# Mutating a nanobody against a Brix domain protein

The target was a probable Brix domain-containing ribosomal biogenesis protein from a Candidatus Bathyarchaeota archaeon.

Target sequence: MILLTTSRRPTRNVRTFCRDLSHVIPGTLRVNRGKLSRMGIAEKALELNAEKVAVIDRWKGGPGKIQLFRVVGGEGLKLIPPIIYLRGVTLRREIPGAIIRGRRIKSMAILESQGATSDIEKFKNACSEFFEIPIISQSEVLGGKYDAFMKIFTDKVGYLIVTFILLPEKIETGPRMKISHLIWETNHAG

Starting nanobody, numbered sequentially: QVKLEESGGGLVQAGGSLRLSCAASERISDDAAMAWFRQAPGAEREFVAVIMLIDDDTYYADSVKGRFTISRDNAKVTVYLQMNNLKREDTAVYFCAVAIPGFSVSKAEQYDYWGQGTQVTVSS

Backbone model:
């Protein structure tokens, strides 16, 4: 179980993005932040038997940063690299042809790509480990075992794009994330 | 095209302090990473510190954590590196750099714009 929540005082777009992720990534549960401290979130995660928490922080009214945490007993949240800085997101309702309601995704994989840079491969591995979803070949993705896959690629400008594709239709369902920076230097080994 | 100019380098005794400045020719995008790197003679450029202009969060190389502080002005035109308790190992040319975007902010190849560098020499 992985909890998805926001920073305190989230905007509508931040809440919607968090909900979109909870609907597309299996094994995730959205929890309202309210006035909970980081310790309060850790306690909530223990109540729900969640070992991991992702927190979506706002910037200029939209989602600006995602922080990934492991729950450490009743003692709090330990930050897991990378910290994900967002240039922007495209909500599922903003993606033409996306089916937002009535479809549950029960199985997901990350699409393996040939020739990806070491930075992209490192990020894929981090996503696979945190969200507990396998990295698989294109033939395995198309083999009918998965309801959707996470696609990770670089746009022409150099931003990292993460999106979700429904199978078997191969239709983008989103949400779509445009990532500006990844921070691996969290000093957690310090 | 952003142009970066470092200043504040010089000669300092071990245990002393220096403050470096990096002036940008124009306002930097809010989603940028601004960083300091350093290069000792015969070595590769080494990451020192970065500030994320989106939220002002900062990240440091282990070798300087607790001794160095990166900061910026509110106009996002100038970035600073406060260096305290300087050691001989800190002797290097210090470079200011900007990345938009970058997927490993500690890697020099991720940075698009660079200053000319300012020399810092720590004597015993």
């Amino acid at each position: 179980m992985i909890l998805l929540t926001t920073s305190r005082r989230p905007t509508r777009n931040v809440r919607t993005f968090c909900r979109d992720l909870s609907h597309v990534i299996p094994g995730t549960l959205r929890v309202n932040r309210g006035k909970l401290s980081r310790m309060g979130i850790a306690e909530k995660a223990l109540e729900l038997n969640a070992e991991k928490v992702a927190v979506i922080d706002r910037w200029k009214g939209g989602p600006g940063k995602i922080q990934l945490f492991r729950v450490v007993g009743g003692e709090g949240l330990k930050l897991i690299p990378p910290i994900i800085y967002l240039r922007g997101v495209t909500l599922r309702r903003e993606i033409p042809g996306a089916i937002i309601r009535g479809r549950r995704i029960k199985s997901m994989a990350i699409l393996e790509s040939q020739g990806a840079t070491s930075d992209i491969e490192k990020f894929k591995n981090a996503c696979s480990e945190f969200f507990e979803i396998p990295i698989i070949s294109q033939s395995e993705v198309l083999g009918g075992k998965y309801d959707a896959f996470m696609k990770i690629f670089t746009d022409k400008v150099g931003y990292l794009i993460v999106t979700f594709i429904l199978l078997p239709e191969k239709i983008e369902t989103g949400p779509r994330m445009k990532i500006s920076h990844l921070i691996w230097e969290t000093n957690h080994a310090g | 095209q952003v142009k970066l100019e470092e200043s504040g380098g010089g000669l300092v005794q071990a245990g002393g302090s220096l403050r470096l400045s990096c002036a940008a020719s124009e306002r930097i995008s809010d989603d940028a990473a601004m960083a300091w790197f350093r290069q000792a003679p015969g070595a590769e450029r080494e990451f020192v510190a970065v500030i994320m202009l989106i939220d002002d969060d900062t990240y440091y190389a282990d070798s300087v954590k607790g001794r160095f502080t990166i900061s910026r002005d509110n106009a996002k035109v100038t970035v600073y590196l406060q260096m305290n308790n300087l050691k001989r190992e800190d002797t290097a040319v210090y470079f200011c750099a900007v990345a938009i975007p970058g997927f490993s902010v500690s890697k020099a190849e991720q940075y698009d714009y660079w200053g000319q560098g300012t020399q810092v020499t720590v004597s015993s």

All structures and outcomes below were computed with a structural model, and none was verified by measurement.

## 1. Asp31Thr

With Asp31Thr included, the binder was predicted to underperform the starting template. In CDR1, Asp31 had formed a salt bridge with target Arg87 and a hydrogen bond to target Tyr159. Threonine lost both, although it packed against target Trp59 and Arg87 and kept a backbone hydrogen bond to target His181. Its short, branched side chain may have been a poor substitute among these polar partners. The template was unchanged.

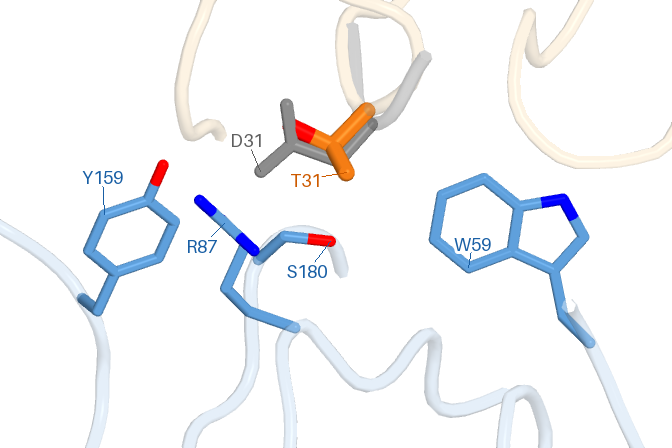
Asp31Thr (old side chain gray, new orange) with target Trp59, Arg87, Tyr159 and Ser180 (blue). Throughout, dashed lines are the polar contacts of just the one model drawn; the text counts only contacts that most of the models share.

## 2. Pro101Arg

Next came Pro101Arg, and predicted affinity improved. The CDR3 proline had rested against target Gly158, Tyr159 and Ser180. Arginine gave up Ser180 but reached target Val157, packing against it and hydrogen bonding to its backbone. A long side chain able to donate hydrogen bonds probably suited this loop-to-strand junction, even though binder Asp31 lost its bond to Tyr159. This candidate became the template.

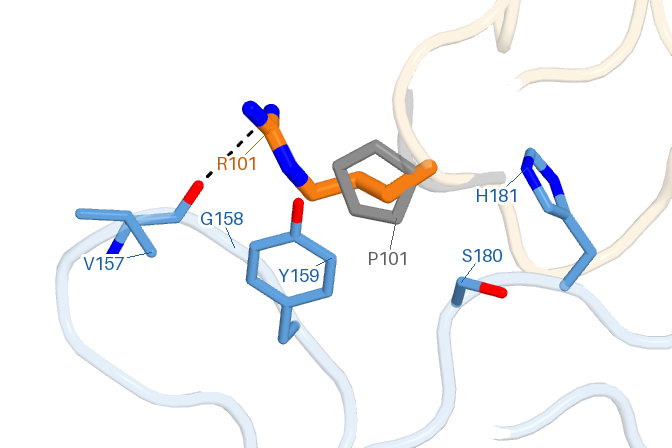
Pro101Arg with target Val157, Gly158, Tyr159, Ser180 and His181.

## 3. Arg101Trp

The Arg101Trp candidate was expected to bind far more weakly than the template. The model could not place it reliably on the target, so there were no new contacts to compare. A bulky, rigid indole may not have fitted where flexible arginine lay along target Val157 to Tyr159. Arg101 stayed.

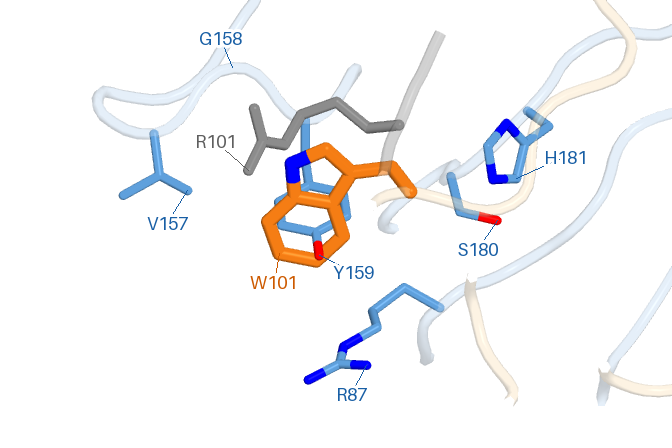
Arg101Trp, laid onto the template's pose, with target Arg87, Val157, Gly158, Tyr159, Ser180 and His181.

## 4. Asp31Gln

Given Asp31Gln, the model expected improved binding. Glutamine traded the salt bridge with target Arg87 for hydrogen bonds to that residue's side chain and backbone. It also added packing on target Trp59 and retained the backbone bond to target His181. The longer, neutral amide apparently made up for the missing charge, and Gln31 entered the template.

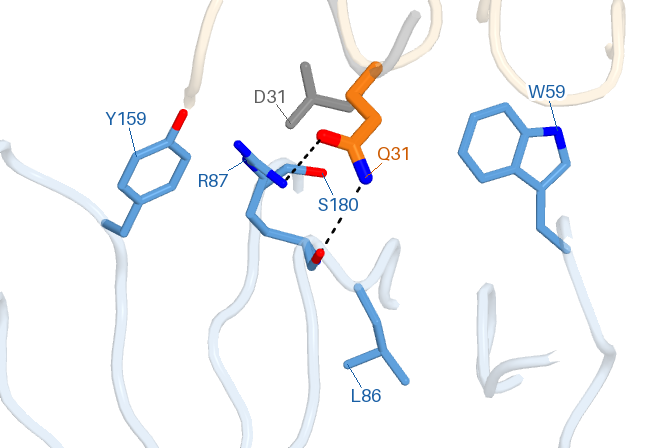
Asp31Gln with target Trp59, Leu86, Arg87, Tyr159 and Ser180.

## 5. Ser104Val

Swapping in Ser104Val left predicted binding about equally good. This CDR3 serine had only grazed target Leu182, Trp184 and Glu185, whereas valine packed against target Asp119. Binder Phe103 gained contacts with Leu182, but binder Arg101 lost its bond to target Val157, so gains and losses may have cancelled. The template kept serine.

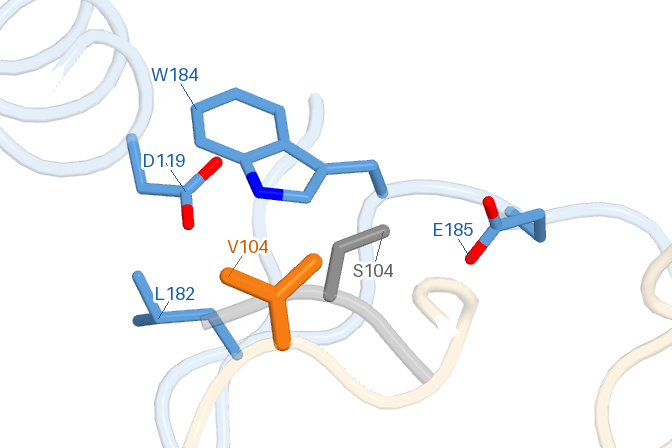
Ser104Val with target Asp119, Leu182, Trp184 and Glu185.

## 6. Ser106Gly

Against the template, the Ser106Gly candidate was computed to bind more weakly. Ser106, in CDR3, had hydrogen bonded to Glu185 in a target loop, and glycine could do so only through its backbone. A hydroxyl is a good partner for a carboxylate, and removing it may also have loosened CDR3. The mutation was dropped.

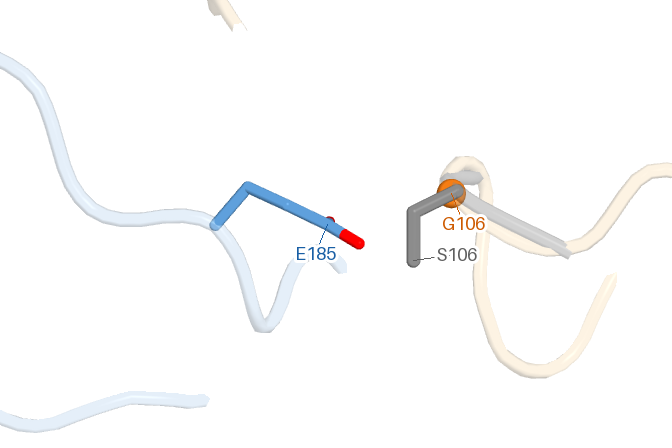
Ser106Gly with target Glu185.

## 7. Gln31Val/Thr58Ser

Carrying Gln31Val/Thr58Ser, the binder was predicted to fall far short of the template. Valine held none of glutamine's contacts with target Trp59, Arg87 and His181, and neighboring binder Asp30 lost its hold on target Trp59 and Lys60. In CDR2, Thr58 had made no stable contact, and serine merely brushed target Asn187 and His188. The CDR1 losses pointed toward valine, but the pair was not separated. Neither mutation was kept.

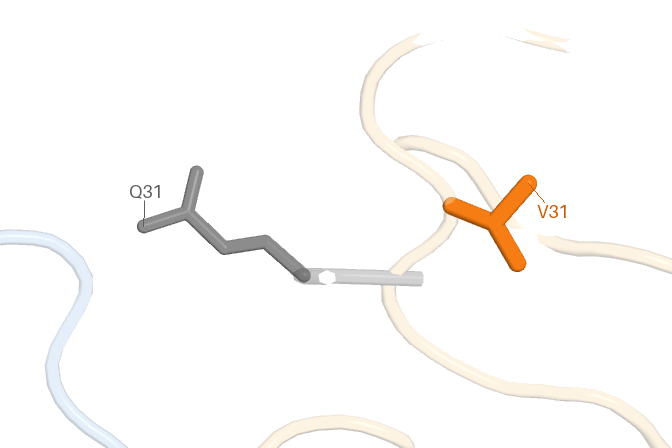
Gln31Val, with the old binder laid onto the new pose and no target residue close enough to draw.

## 8. Phe103Tyr

Phe103Tyr followed, with a rise in predicted affinity. In the template, this CDR3 phenylalanine had packed on target Asp119 and Leu160. Tyrosine left Asp119 and settled against target Tyr159, Leu160 and the strand from Ile179 to Leu182, keeping the backbone bond to target Trp184. It also hydrogen bonded to the backbones of Leu160 and Ile179, suggesting that its hydroxyl anchored the ring between the strands. Tyr103 was carried forward.

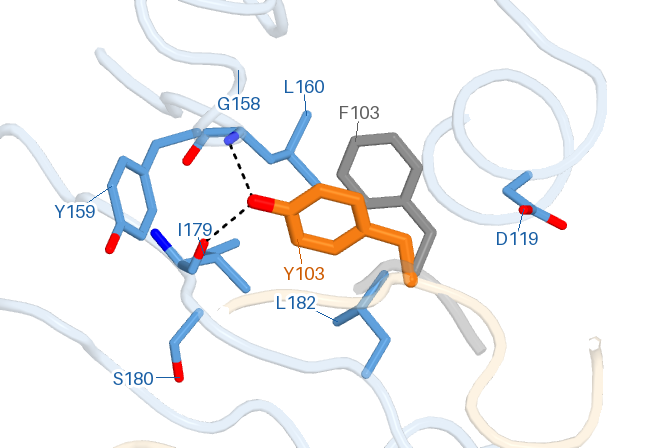
Phe103Tyr with target Asp119, Gly158, Tyr159, Leu160, Ile179, Ser180 and Leu182.

## 9. Ser104Gly

The Ser104Gly candidate was expected to show weaker binding than the template. Both residues made only glancing contact with target Asp119, Leu182 and Trp184, so the contacts did not explain the result. Since valine had been tolerated here, glycine's extra flexibility was a possible cause. Ser104 remained.

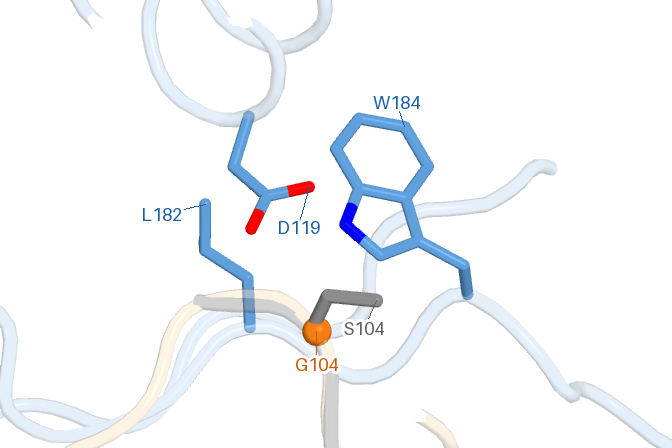
Ser104Gly with target Asp119, Leu182 and Trp184.

## 10. Tyr103Trp

Given Tyr103Trp, the model expected greatly diminished binding. Tryptophan packed on target Asp119, Leu160 and Leu182, but lost tyrosine's hydrogen bonds to the Leu160 and Ile179 backbones and much of its packing. The larger ring, lacking a hydroxyl, probably could not occupy the same niche. The template kept tyrosine.

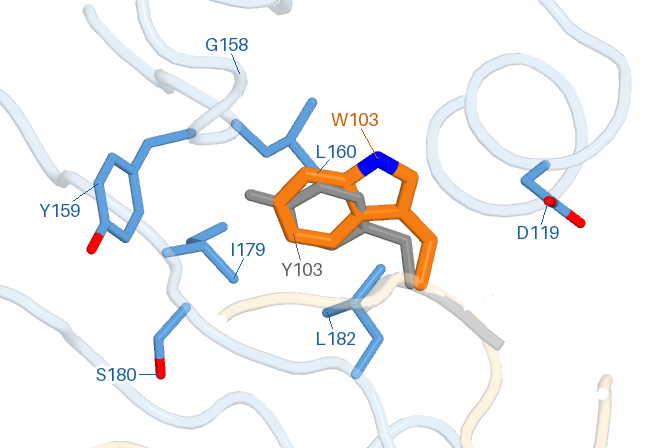
Tyr103Trp with target Asp119, Gly158, Tyr159, Leu160, Ile179, Ser180 and Leu182.

## 11. Gln31Asp/Ile54Gln

Swapping in Gln31Asp/Ile54Gln made a stronger predicted binder. Aspartate exchanged glutamine's hydrogen bonds to target Arg87 for a salt bridge and regained the backbone bond to target His181. In CDR2, Gln54 packed on target Trp59 and Tyr85 as isoleucine had, while a backbone bond to Trp59 gave way to a hydrogen bond with the backbone of target Gly64. Glutamine can both lie against aromatic rings and reach polar groups, although neither mutation could be credited alone. Both joined the template.

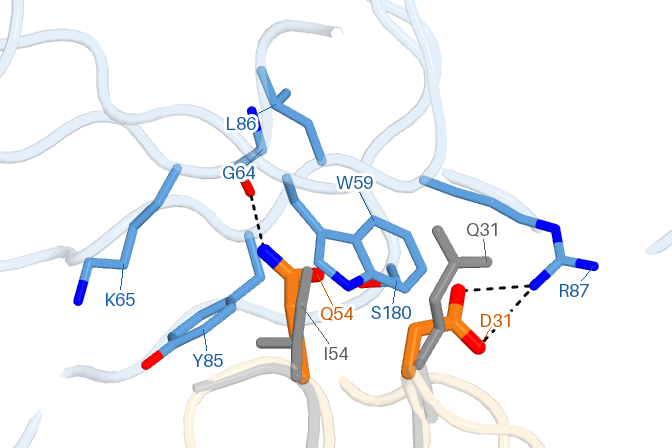
Gln31Asp/Ile54Gln with target Trp59, Gly64, Lys65, Tyr85, Leu86, Arg87 and Ser180.

## 12. Ala99Gly

In the model, the Ala99Gly candidate and the template bound about the same. This CDR3 alanine had scarcely reached target His181, while glycine made a backbone hydrogen bond to it. Binder Ile100 and Gly102 lost their own bonds to His181, so the histidine seemed simply to change partners. Ala99 was retained.

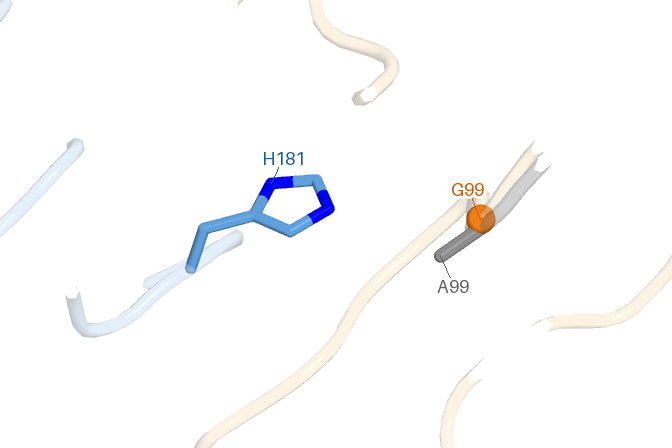
Ala99Gly with target His181.

## 13. Tyr59Asp

With Tyr59Asp in place, the binder was predicted to perform far worse than the template. This CDR2 tyrosine had covered target Ile83, Ile183 and Glu185 and hydrogen bonded to target Tyr85. The candidate yielded no trustworthy bound structure. Aspartate likely left the isoleucines uncovered and put a negative charge near Glu185. Tyr59 stayed.

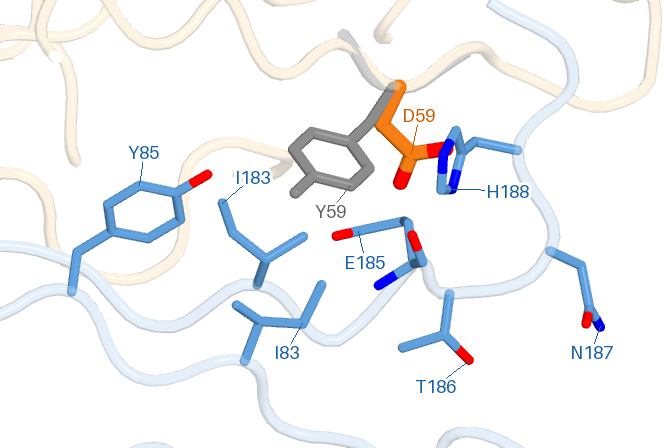
Tyr59Asp, laid onto the template's pose, with target Ile83, Tyr85, Ile183, Glu185, Thr186, Asn187 and His188.

## 14. Asp31Ser

Asp31Ser came next, and predicted affinity was roughly maintained. Serine lost the salt bridge with target Arg87 but preserved the packing on target Trp59 and the backbone bond to target His181. The charge therefore appeared dispensable, which suggested that threonine's earlier trouble lay more in its branched shape. The template kept Asp31.

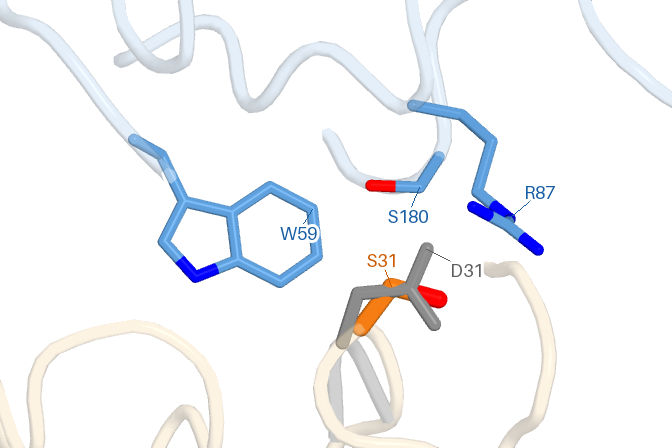
Asp31Ser with target Trp59, Arg87 and Ser180.

## 15. Asp57Ser/Arg101Asp

The Asp57Ser/Arg101Asp candidate was expected to bind much more weakly, and the model found no dependable placement for it. Binder Asp57, in CDR2, had formed a salt bridge with target Lys65, which serine cannot do. Aspartate at 101 lacked the length and donor groups with which arginine had engaged target Val157. Either mutation, or both, could have been responsible, and neither was adopted.

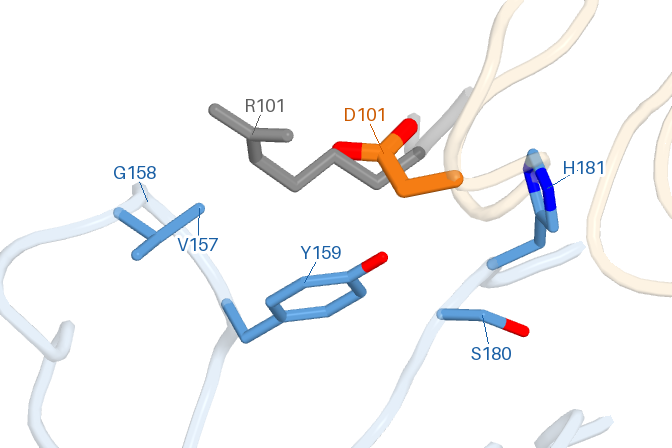
Arg101Asp, laid onto the template's pose, with target Val157, Gly158, Tyr159, Ser180 and His181.

## 16. Gln54Phe/Ser104Phe

Given Gln54Phe/Ser104Phe, the model expected sharply reduced binding. The binder shifted position, and neither phenylalanine found a lasting contact. Position 54 lost its interactions with target Trp59, Gly64 and Tyr85, and binder Asp55 also let go of Tyr85. Position 104 had been only lightly engaged before. Aromatic bulk at either site may have displaced the binder, and both mutations were discarded.

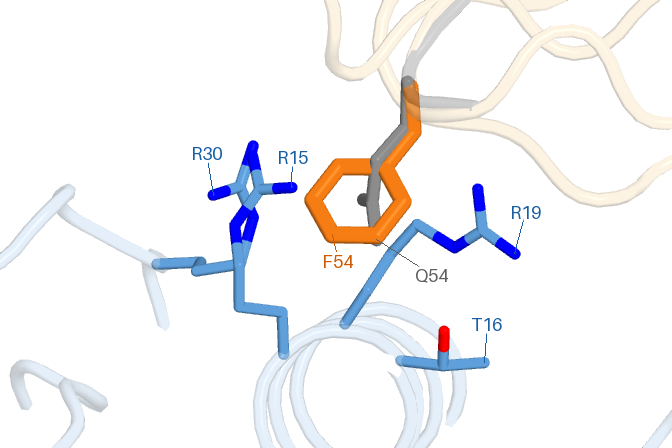
Gln54Phe, with the old binder laid onto the new pose, and target Arg15, Thr16, Arg19 and Arg30.

## What the predictions favor against this target

The best design was candidate 11, which differed from the start by Ile54Gln/Pro101Arg/Phe103Tyr. It had a confidently modelled interface and was predicted to bind far better than the starting nanobody.

Final sequence: QVKLEESGGGLVQAGGSLRLSCAASERISDDAAMAWFRQAPGAEREFVAVIMLQDDDTYYADSVKGRFTISRDNAKVTVYLQMNNLKREDTAVYFCAVAIRGYSVSKAEQYDYWGQGTQVTVSS

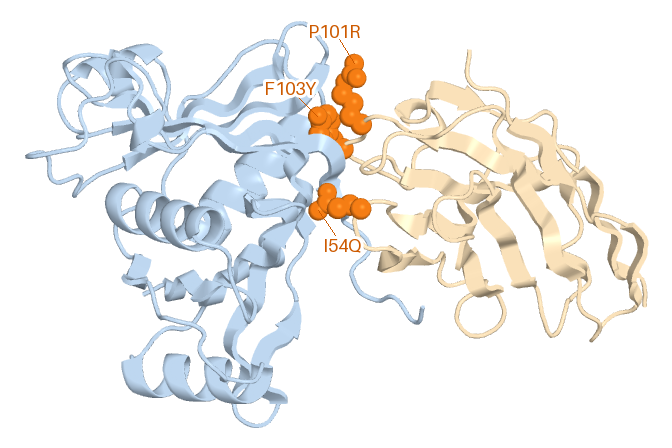
The whole final complex, with the target pale blue, the binder pale orange and side chains that differ from the start as orange spheres.

In CDR3, the predictions favored side chains that combined packing with hydrogen bonds to the target's backbone: long, flexible arginine at 101 and tyrosine at 103. Between them, binder Gly102 paired with the backbone of target Ser180 and Leu182. Serine at 106 suited target Glu185, while binder Lys107 and Gln110, never varied, engaged target Asp119.

In CDR2, the model favored tyrosine at 59 over the target's hydrophobic Ile83 and Ile183. The best design also set Gln54 against target Trp59 and Tyr85, with Asp55 and Asp57 facing target Lys65. In CDR1, Asp30 paired with target Lys60, and position 31 accepted an unbranched polar residue, whether aspartate, glutamine or serine.

The predictions argued against tryptophan at 101 or 103, aspartate at 59, glycine at 104 or 106, and threonine at 31. Valine at 31, serine at 57, aspartate at 101 and phenylalanine at 54 or 104 were also suspect, although each was tested only as part of a pair.